# Shaping a nanobody interface against a Fibrobacter TIGR01440 protein

Target, a TIGR01440 family protein from Fibrobacter: MAGITYEIDDKNVVEQIRNDAMNAAKELVEKAHLTAGQIVVIGCSTSSTLGNDIGSHSVPEVGKAIFEGLSSVFKPLGINIAAQCCEHLNRAIIVEHAAVPNAEIVNVVPQPKAGGSFATACYSAFEHPVAIEHIKADAGLDIGGTLIGMHLKEVAVPVHMQLTHIGKAILIAARTRPKFIGGERAHYDESLKDGYPKF

Starting nanobody (VHH): EVQLVESGGGLVQPGRSLTLSCAASGFDAEIFYVGWYRQAPGKQRELVAAIRFESIYYADSVKGRFTISRDNAKNSIYLQMNSLRPEDTALYYCARSSPPYLPRYDVWGQGTQVTVSS

Predicted structure:
Amino acid sequence: MAGITYEIDDKNVVEQIRNDAMNAAKELVEKAHLTAGQIVVIGCSTSSTLGNDIGSHSVPEVGKAIFEGLSSVFKPLGINIAAQCCEHLNRAIIVEHAAVPNAEIVNVVPQPKAGGSFATACYSAFEHPVAIEHIKADAGLDIGGTLIGMHLKEVAVPVHMQLTHIGKAILIAARTRPKFIGGERAHYDESLKDGYPKF
Amino acid sequence: EVQLVESGGGLVQPGRSLTLSCAASGFDAEIFYVGWYRQAPGKQRELVAAIRFESIYYADSVKGRFTISRDNAKNSIYLQMNSLRPEDTALYYCARSSPPYLPRYDVWGQGTQVTVSS
């Protein structure tokens, strides 16, 4: 079944979803100890927020509301959103160019039917949006089971959120930590055991 | 425009209570460190209490007597000061962090005077 774009006329539902996204971002910042310059990958199914199957009922108004909620927290903190497109675009990432100045830019503009409504909203709202094939994000939110793991740094670590849903979409959150490397005689820096240096 | 406006200072007798208020505008007070500093005559400013998300700090000199809180709906931060002592006499400032995640304060209110004396 091809993806369908829908309009939503219930302003209370959209506002609730915006607030859920805002609260999810606040909780992630606190629990993942996010700081300026870090990147959060967001996978988002707007159809799942209304209780539909992933990709079945793309809703641009919901995509915009989720972006506004997340950005209201991340932008003042200097944290970068990396929007994961749907599988139709091989889960390409939409991000501000300034967050990835050395990345190889690819040529695609997300659409509600090919990219998803959230990635489309990000592309429209970013000052200098670019598409890239891959990113190694510091943390992530998966809104509706979109599977964000391919764009997280090693090692991804689950974050236990009090907020379990955005609208009706299941919310899964991740942070990351430096990978331990070495063998029998390895020694480690205790300050990197469960986080990154703060520069 | 980012602003912090303190209120609630005054003259009180030792052992009494006061509540200071800080009305924040132009930013979300939950995501920054927002703290109360005080400066007594001839002394350096000292951090008294601070709050960010669910994290709260108190200086040792006020633990158990002062309580910081935040009302997110009003975007306001409060300092409940109980069992006041003459050494609590100071000009009290509300301050906001920059960067938001470090306890370094760059935005200051005008201050509100608290005087504790017989």
């Amino acid at each position: 079944m091809a993806g369908i774009t829908y309009e939503i006329d219930d302003k209370n539902v959209v506002e609730q979803i915006r607030n859920d996204a805002m609260n999810a971002a606040k909780e992630l910042v606190e629990k993942a100890h996010l700081t300026a310059g870090q990147i959060v990958v967001i996978g988002c199914s707007t159809s799942s927020t209304l209780g539909n199957d992933i990709g079945s009922h793309s809703v641009p108004e919901v995509g915009k509301a989720i972006f506004e909620g997340l950005s209201s927290v991340f932008k003042p903190l200097g944290i970068n959103i990396a929007a994961q497109c749907c599988e139709h675009l091989n889960r390409a990432i939409i991000v501000e160019h300034a967050a990835v100045p050395n990345a190889e830019i690819v040529n695609v503009v997300p659409q509600p039917k090919a990219g998803g409504s959230f990635a489309t909203a990000c592309y429209s709202a970013f000052e200098h949006p670019v598409a890239i094939e891959h990113i190694k994000a510091d943390a992530g939110l998966d809104i509706g089971g979109t599977l964000i793991g391919m764009h997280l740094k090693e090692v991804a670590v689950p974050v236990h959120m009090q907020l379990t849903h955005i609208g009706k979409a299941i919310l899964i959150a991740a942070r990351t930590r430096p990978k331990f490397i070495g063998g029998e005689r390895a020694h480690y820096d205790e300050s990197l055991k469960d986080g990154y240096p703060k520069f | 425009e980012v602003q912090l406006v303190e209120s609630g200072g005054g003259l009180v007798q030792p052992g009494r209570s006061l509540t200071l208020s800080c009305a924040a505008s132009g930013f979300d007070a939950e995501i920054f460190y927002v703290g109360w500093y005080r400066q007594a005559p001839g002394k350096q400013r000292e951090l008294v209490a601070a709050i960010r998300f669910e994290s709260i700090y108190y200086a040792d000199s006020v633990k158990g007597r002062f309580t910081i809180s935040r009302d997110n709906a009003k975007n306001s931060i409060y300092l409940q000061m109980n069992s006041l002592r003459p050494e609590d006499t100071a000009l009290y400032y509300c301050a906001r962090s920059s960067p938001p995640y470090l306890p370094r304060y760059d935005v200051w209110g005008q201050g509100t005077q608290v005087t504790v004396s017989s």

The site spans two helical stretches of the target, one bearing Lys26, Val29 and Glu30, the other Val73, Pro76 and Leu77, along with neighbouring loops. Numbering is sequential along each chain, and both have a Glu30.

In the starting binder's CDR1, Asp28 and Glu30 form salt bridges with target Lys26, while Ile31 rests against that lysine, Val73, Pro76 and Leu77. CDR2 presents Phe53 and Glu54 to the first helix, and CDR3 contributes Pro100 and Tyr101. All structures are computed, and each change in binding is a prediction model's assessment of the interface, not a measurement.

## The CDR1 salt bridges and the CDR3 tip

Q: What does E30D/Y57K, in CDR1 and CDR2, do to the starting design?

A: It is predicted to impair binding, so the start remains the baseline, the best design so far. Binder Glu30 lies against target Lys26 and pairs with its charge, while Tyr57 has no stable contact. The variant cannot be placed reliably, and the effects of the two swaps cannot be separated.

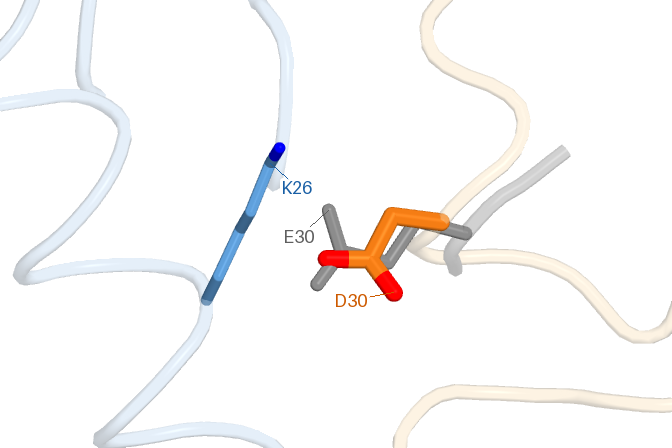
E30D beside target Lys26, with the old side chain in gray, the new one in orange and the target in blue. Dashes in these pictures mark polar contacts in a single prediction; the text goes by what most predictions agree on, which may be fewer bonds.

Q: How does Y101D in CDR3 fare?

A: The modelled interface improves, and this becomes the baseline. Tyr101 rests on target Thr35 and Ala36, whereas Asp101 makes a salt bridge and a backbone hydrogen bond with target Lys198. Pairing opposite charges plausibly outweighs the lost packing, which includes that of binder Glu30 against target Lys26.

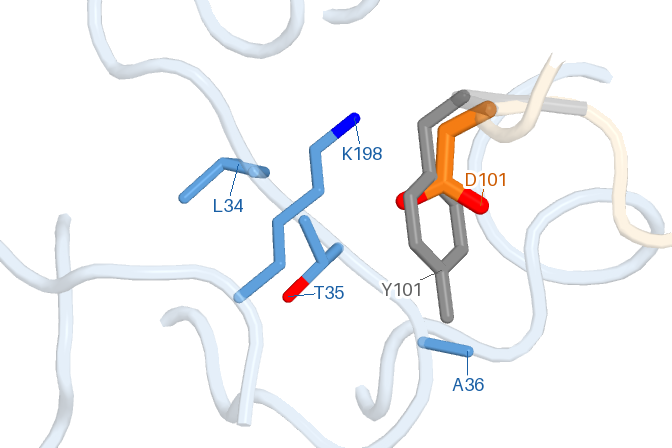
Y101D with target Leu34, Thr35, Ala36 and Lys198.

Q: What follows from E30D/P100L?

A: Predicted binding is about the same, and the baseline stays. The shorter Asp30 keeps the salt bridge to target Lys26. Leu100 only grazes target Ala36 and Lys198, while binder Pro99 takes over from Pro100 against target Leu77. Binder Asp101 loses its backbone hydrogen bond, so gains and losses may cancel.

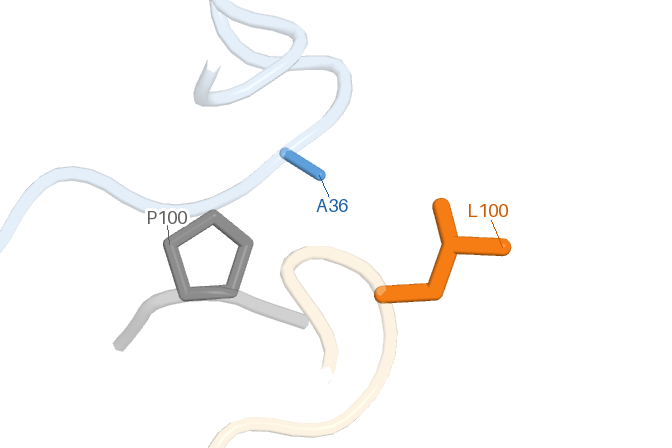
P100L near target Ala36, with the old binder laid onto the new pose.

Q: What about E30H in CDR1?

A: It is expected to reduce affinity sharply and is dropped. Histidine cannot supply the negative charge that binder Glu30 offers target Lys26, which may be why no dependable binding pose emerges.

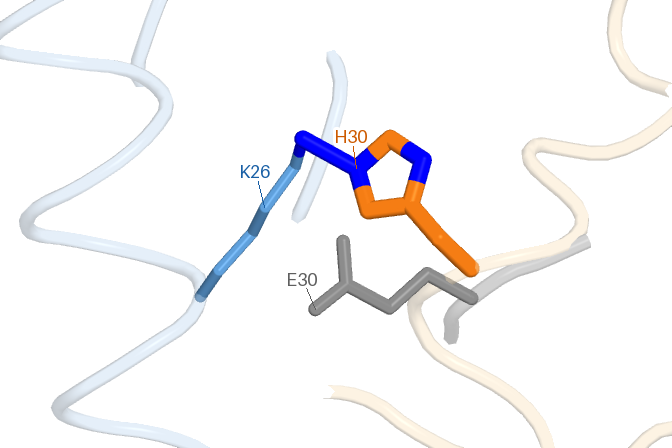
E30H beside target Lys26.

Q: How does CDR3 respond to P100W?

A: The modelled interface deteriorates severely, so proline stays. Pro100 sits against target Leu77, but the tryptophan variant has no convincing placement. Its large indole ring may not fit here.

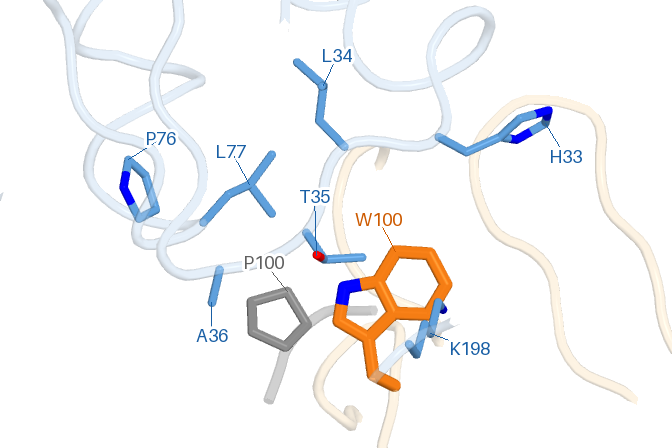
P100W laid onto the earlier pose, among target residues including Ala36, Leu77 and Lys198.

## The CDR2 edge and the CDR3 loop

Q: What does the charge reversal E54K do in CDR2?

A: It is predicted to improve binding and is carried forward. Lys54 keeps the backbone hydrogen bond to target Glu30 but loses the packing against it, and binder Asp101 loses its hydrogen bond to target Lys198. The contacts alone do not explain the gain, though replacing an acid beside a target acid may relieve repulsion.

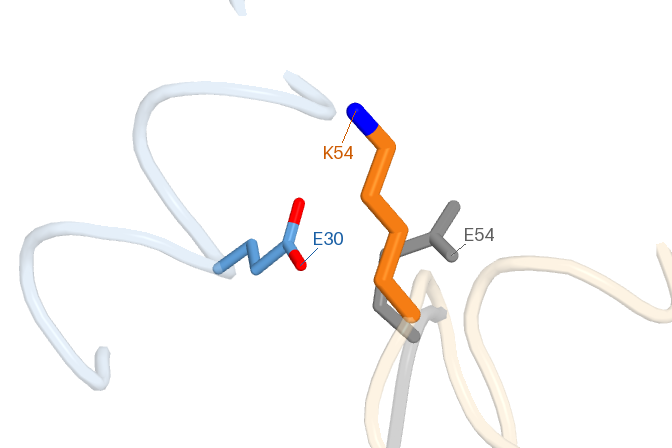
E54K beside target Glu30.

Q: What comes of P100A/Y105F in CDR3?

A: The pair is expected to enhance affinity and joins the baseline. Pro100 by now has no stable contact, and Ala100 only brushes target Leu77. Neither tyrosine nor phenylalanine at binder position 105 engages the target steadily. The cause is unclear, and neither swap can take the credit alone.

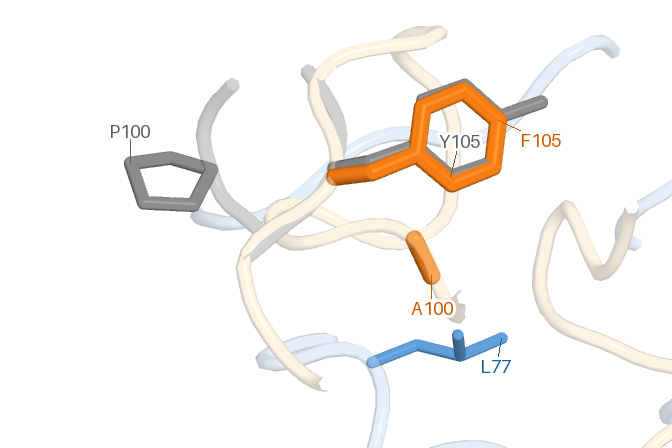
P100A/Y105F with target Leu77, the old binder laid onto the new pose.

Q: And D101P, in the same loop?

A: The modelled interface holds roughly level, so Asp101 stays. Proline gives up the salt bridge to target Lys198 and instead lies against that residue and Thr35. Binder Pro99 gains a hydrogen bond between its backbone and that of target Ala36, plus packing against Leu77. These contacts may compensate for the missing charge.

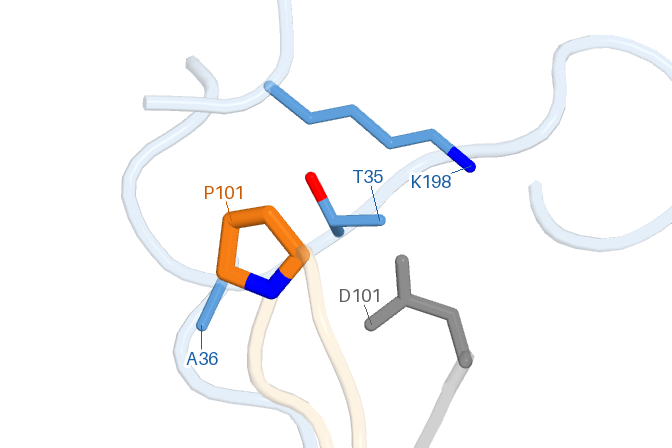
D101P with target Thr35, Ala36 and Lys198, the old binder laid onto the new pose.

## Around target Val29 and Glu30

Q: What happens when F53Y adds a hydroxyl in CDR2?

A: Binding is predicted to diminish greatly, and the baseline stands. Phe53 covers target Lys26, Val29 and Glu30, whereas the tyrosine variant finds no reliable pose. The hydroxyl may lack room or a hydrogen-bonding partner.

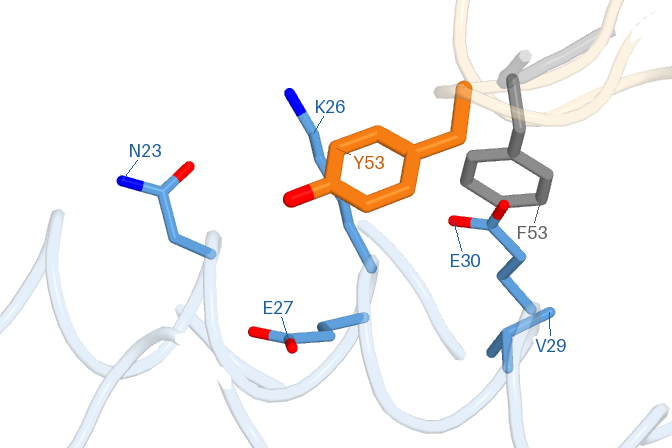
F53Y with target Asn23, Lys26, Glu27, Val29 and Glu30.

Q: How does the neighbouring swap K54Y turn out?

A: It is expected to reduce affinity markedly and is set aside. Lys54 now only skims target Glu30, yet with tyrosine the binder's placement becomes uncertain. Lost charge attraction or the added bulk of a ring could be responsible.

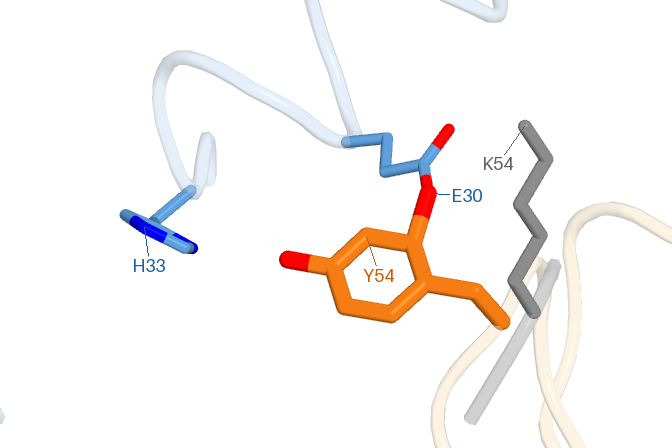
K54Y near target Glu30 and His33.

Q: What is the effect of I31M/F53K, across CDR1 and CDR2?

A: The modelled interface deteriorates badly, and neither swap is kept. Ile31 spans both target helices and Phe53 covers the Val29 patch, while the variant has no trustworthy pose. Flexible methionine and charged lysine may suit these largely nonpolar contacts poorly, but this step isolates neither.

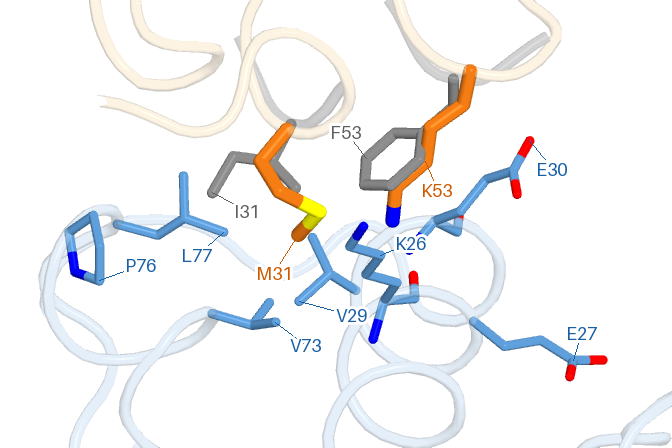
I31M/F53K laid onto the earlier pose, with target residues including Lys26, Val29, Val73 and Leu77.

Q: What does F53N do by itself?

A: It is predicted to impair binding severely, so Phe53 remains. Small, polar asparagine probably cannot replace the ring's packing around target Val29, and the model settles on no clear complex. Every replacement tried here adds polarity, suggesting a preference for a nonpolar side chain.

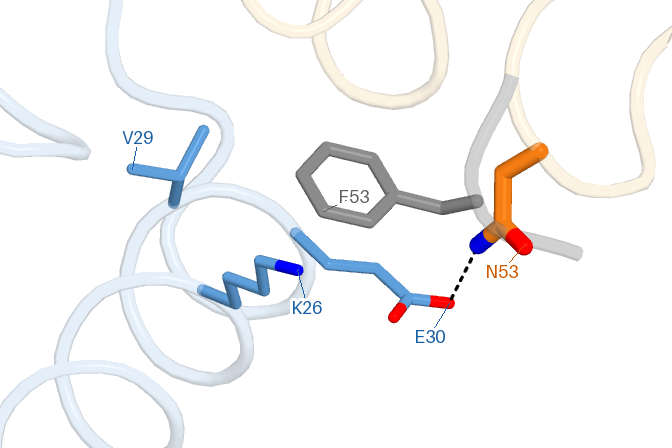
F53N with target Lys26, Val29 and Glu30.

## Binder position 28 and CDR3

Q: Where does D28Y/L102W, in CDR1 and CDR3, lead?

A: This step is predicted to boost binding and becomes the baseline. Asp28's salt bridge to target Lys26 gives way to Tyr28 packing against Met22, Lys26, Ser72 and Val73, its broad ring reaching both helices. Leu102 grazes target Lys198, whereas Trp102 has no lasting contact. Binder Pro99 also settles against target Leu77.

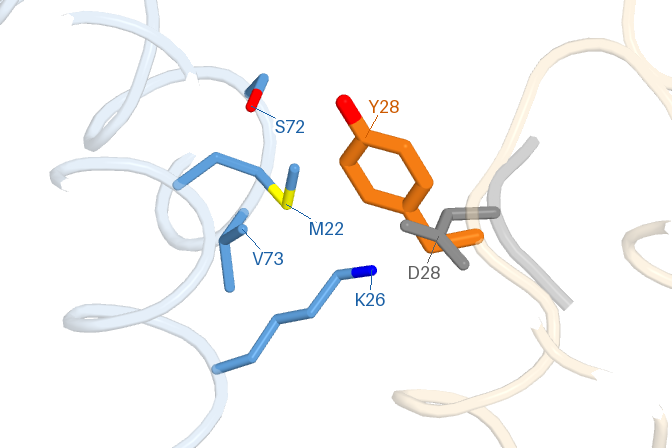
D28Y with target Met22, Lys26, Ser72 and Val73.

Q: What if Y28D restores the aspartate while Trp102 stays?

A: The modelled interface deteriorates, so Tyr28 is retained. The salt bridge to target Lys26 returns, and binder Lys54 regains its backbone hydrogen bond to target Glu30, but the ring's packing is gone. This step isolates position 28 and suggests that covering both helices is worth more than another charge pair with Lys26.

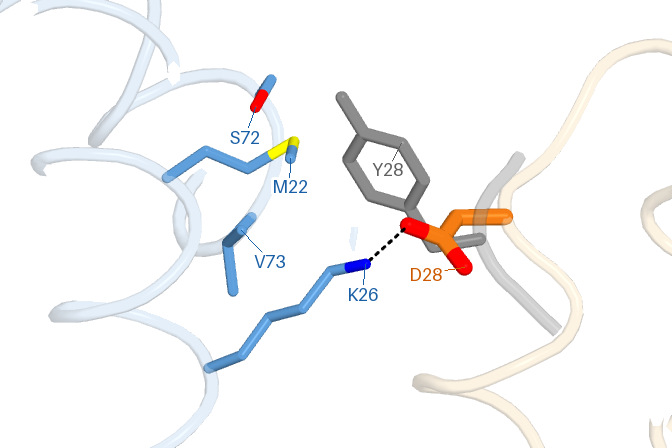
Y28D with target Met22, Lys26, Ser72 and Val73.

Q: How does the combination Y28D/A100S compare with the baseline?

A: It is expected to reduce affinity and is not adopted. Asp28 again trades broad packing for a salt bridge. Ala100 lightly touches target Ala36 and Lys198, Ser100 only Ala36, and binder Phe32 loses its contact with target Leu77. Removing tyrosine probably contributes, while serine's own effect is unresolved.

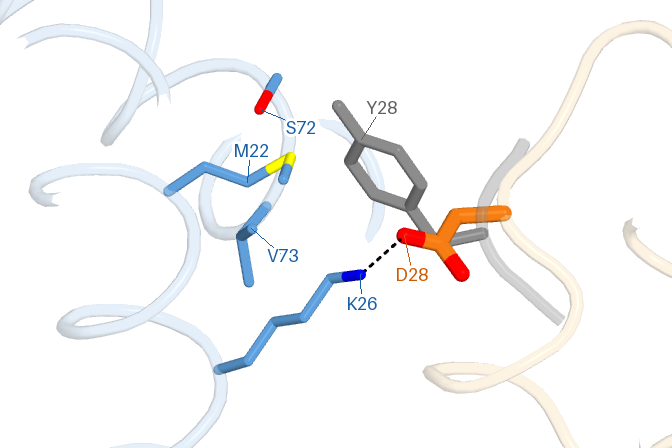
Y28D from the paired swap, with target Met22, Lys26, Ser72 and Val73.

## The whole interface

The best design overall carries D28Y/E54K/P100A/Y101D/L102W/Y105F. Its interface is modelled with confidence, and its predicted binding is far better than the start's.

Its sequence: EVQLVESGGGLVQPGRSLTLSCAASGFYAEIFYVGWYRQAPGKQRELVAAIRFKSIYYADSVKGRFTISRDNAKNSIYLQMNSLRPEDTALYYCARSSPADWPRFDVWGQGTQVTVSS

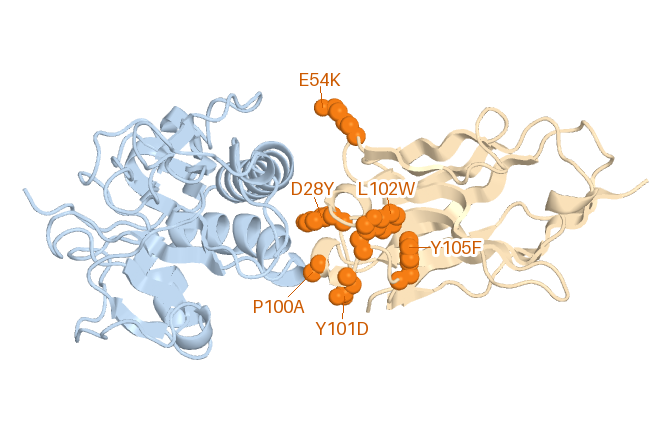
The final complex, with the target in pale blue, the binder in pale orange and side chains that differ from the start as orange spheres.

The predictions favor a binder that covers both target helices with aromatic and nonpolar side chains. Tyr28 reaches target Met22, Lys26, Ser72 and Val73, and Ile31 meets Lys26, Val73 and Leu77. Binder Phe32 lies on target Pro76 and Leu77, Phe53 on Val29 and Glu30, and Pro99 on Leu77.

They also favor an acid at binder position 30 to pair with target Lys26, and lysine at 54 near target Glu30. In CDR3, aspartate and proline serve about equally at 101, while the individual value of Ala100, Trp102 and Phe105 is unestablished. The predictions argue most strongly against histidine at binder position 30, more polar replacements for Phe53, tyrosine at 54 and tryptophan at 100.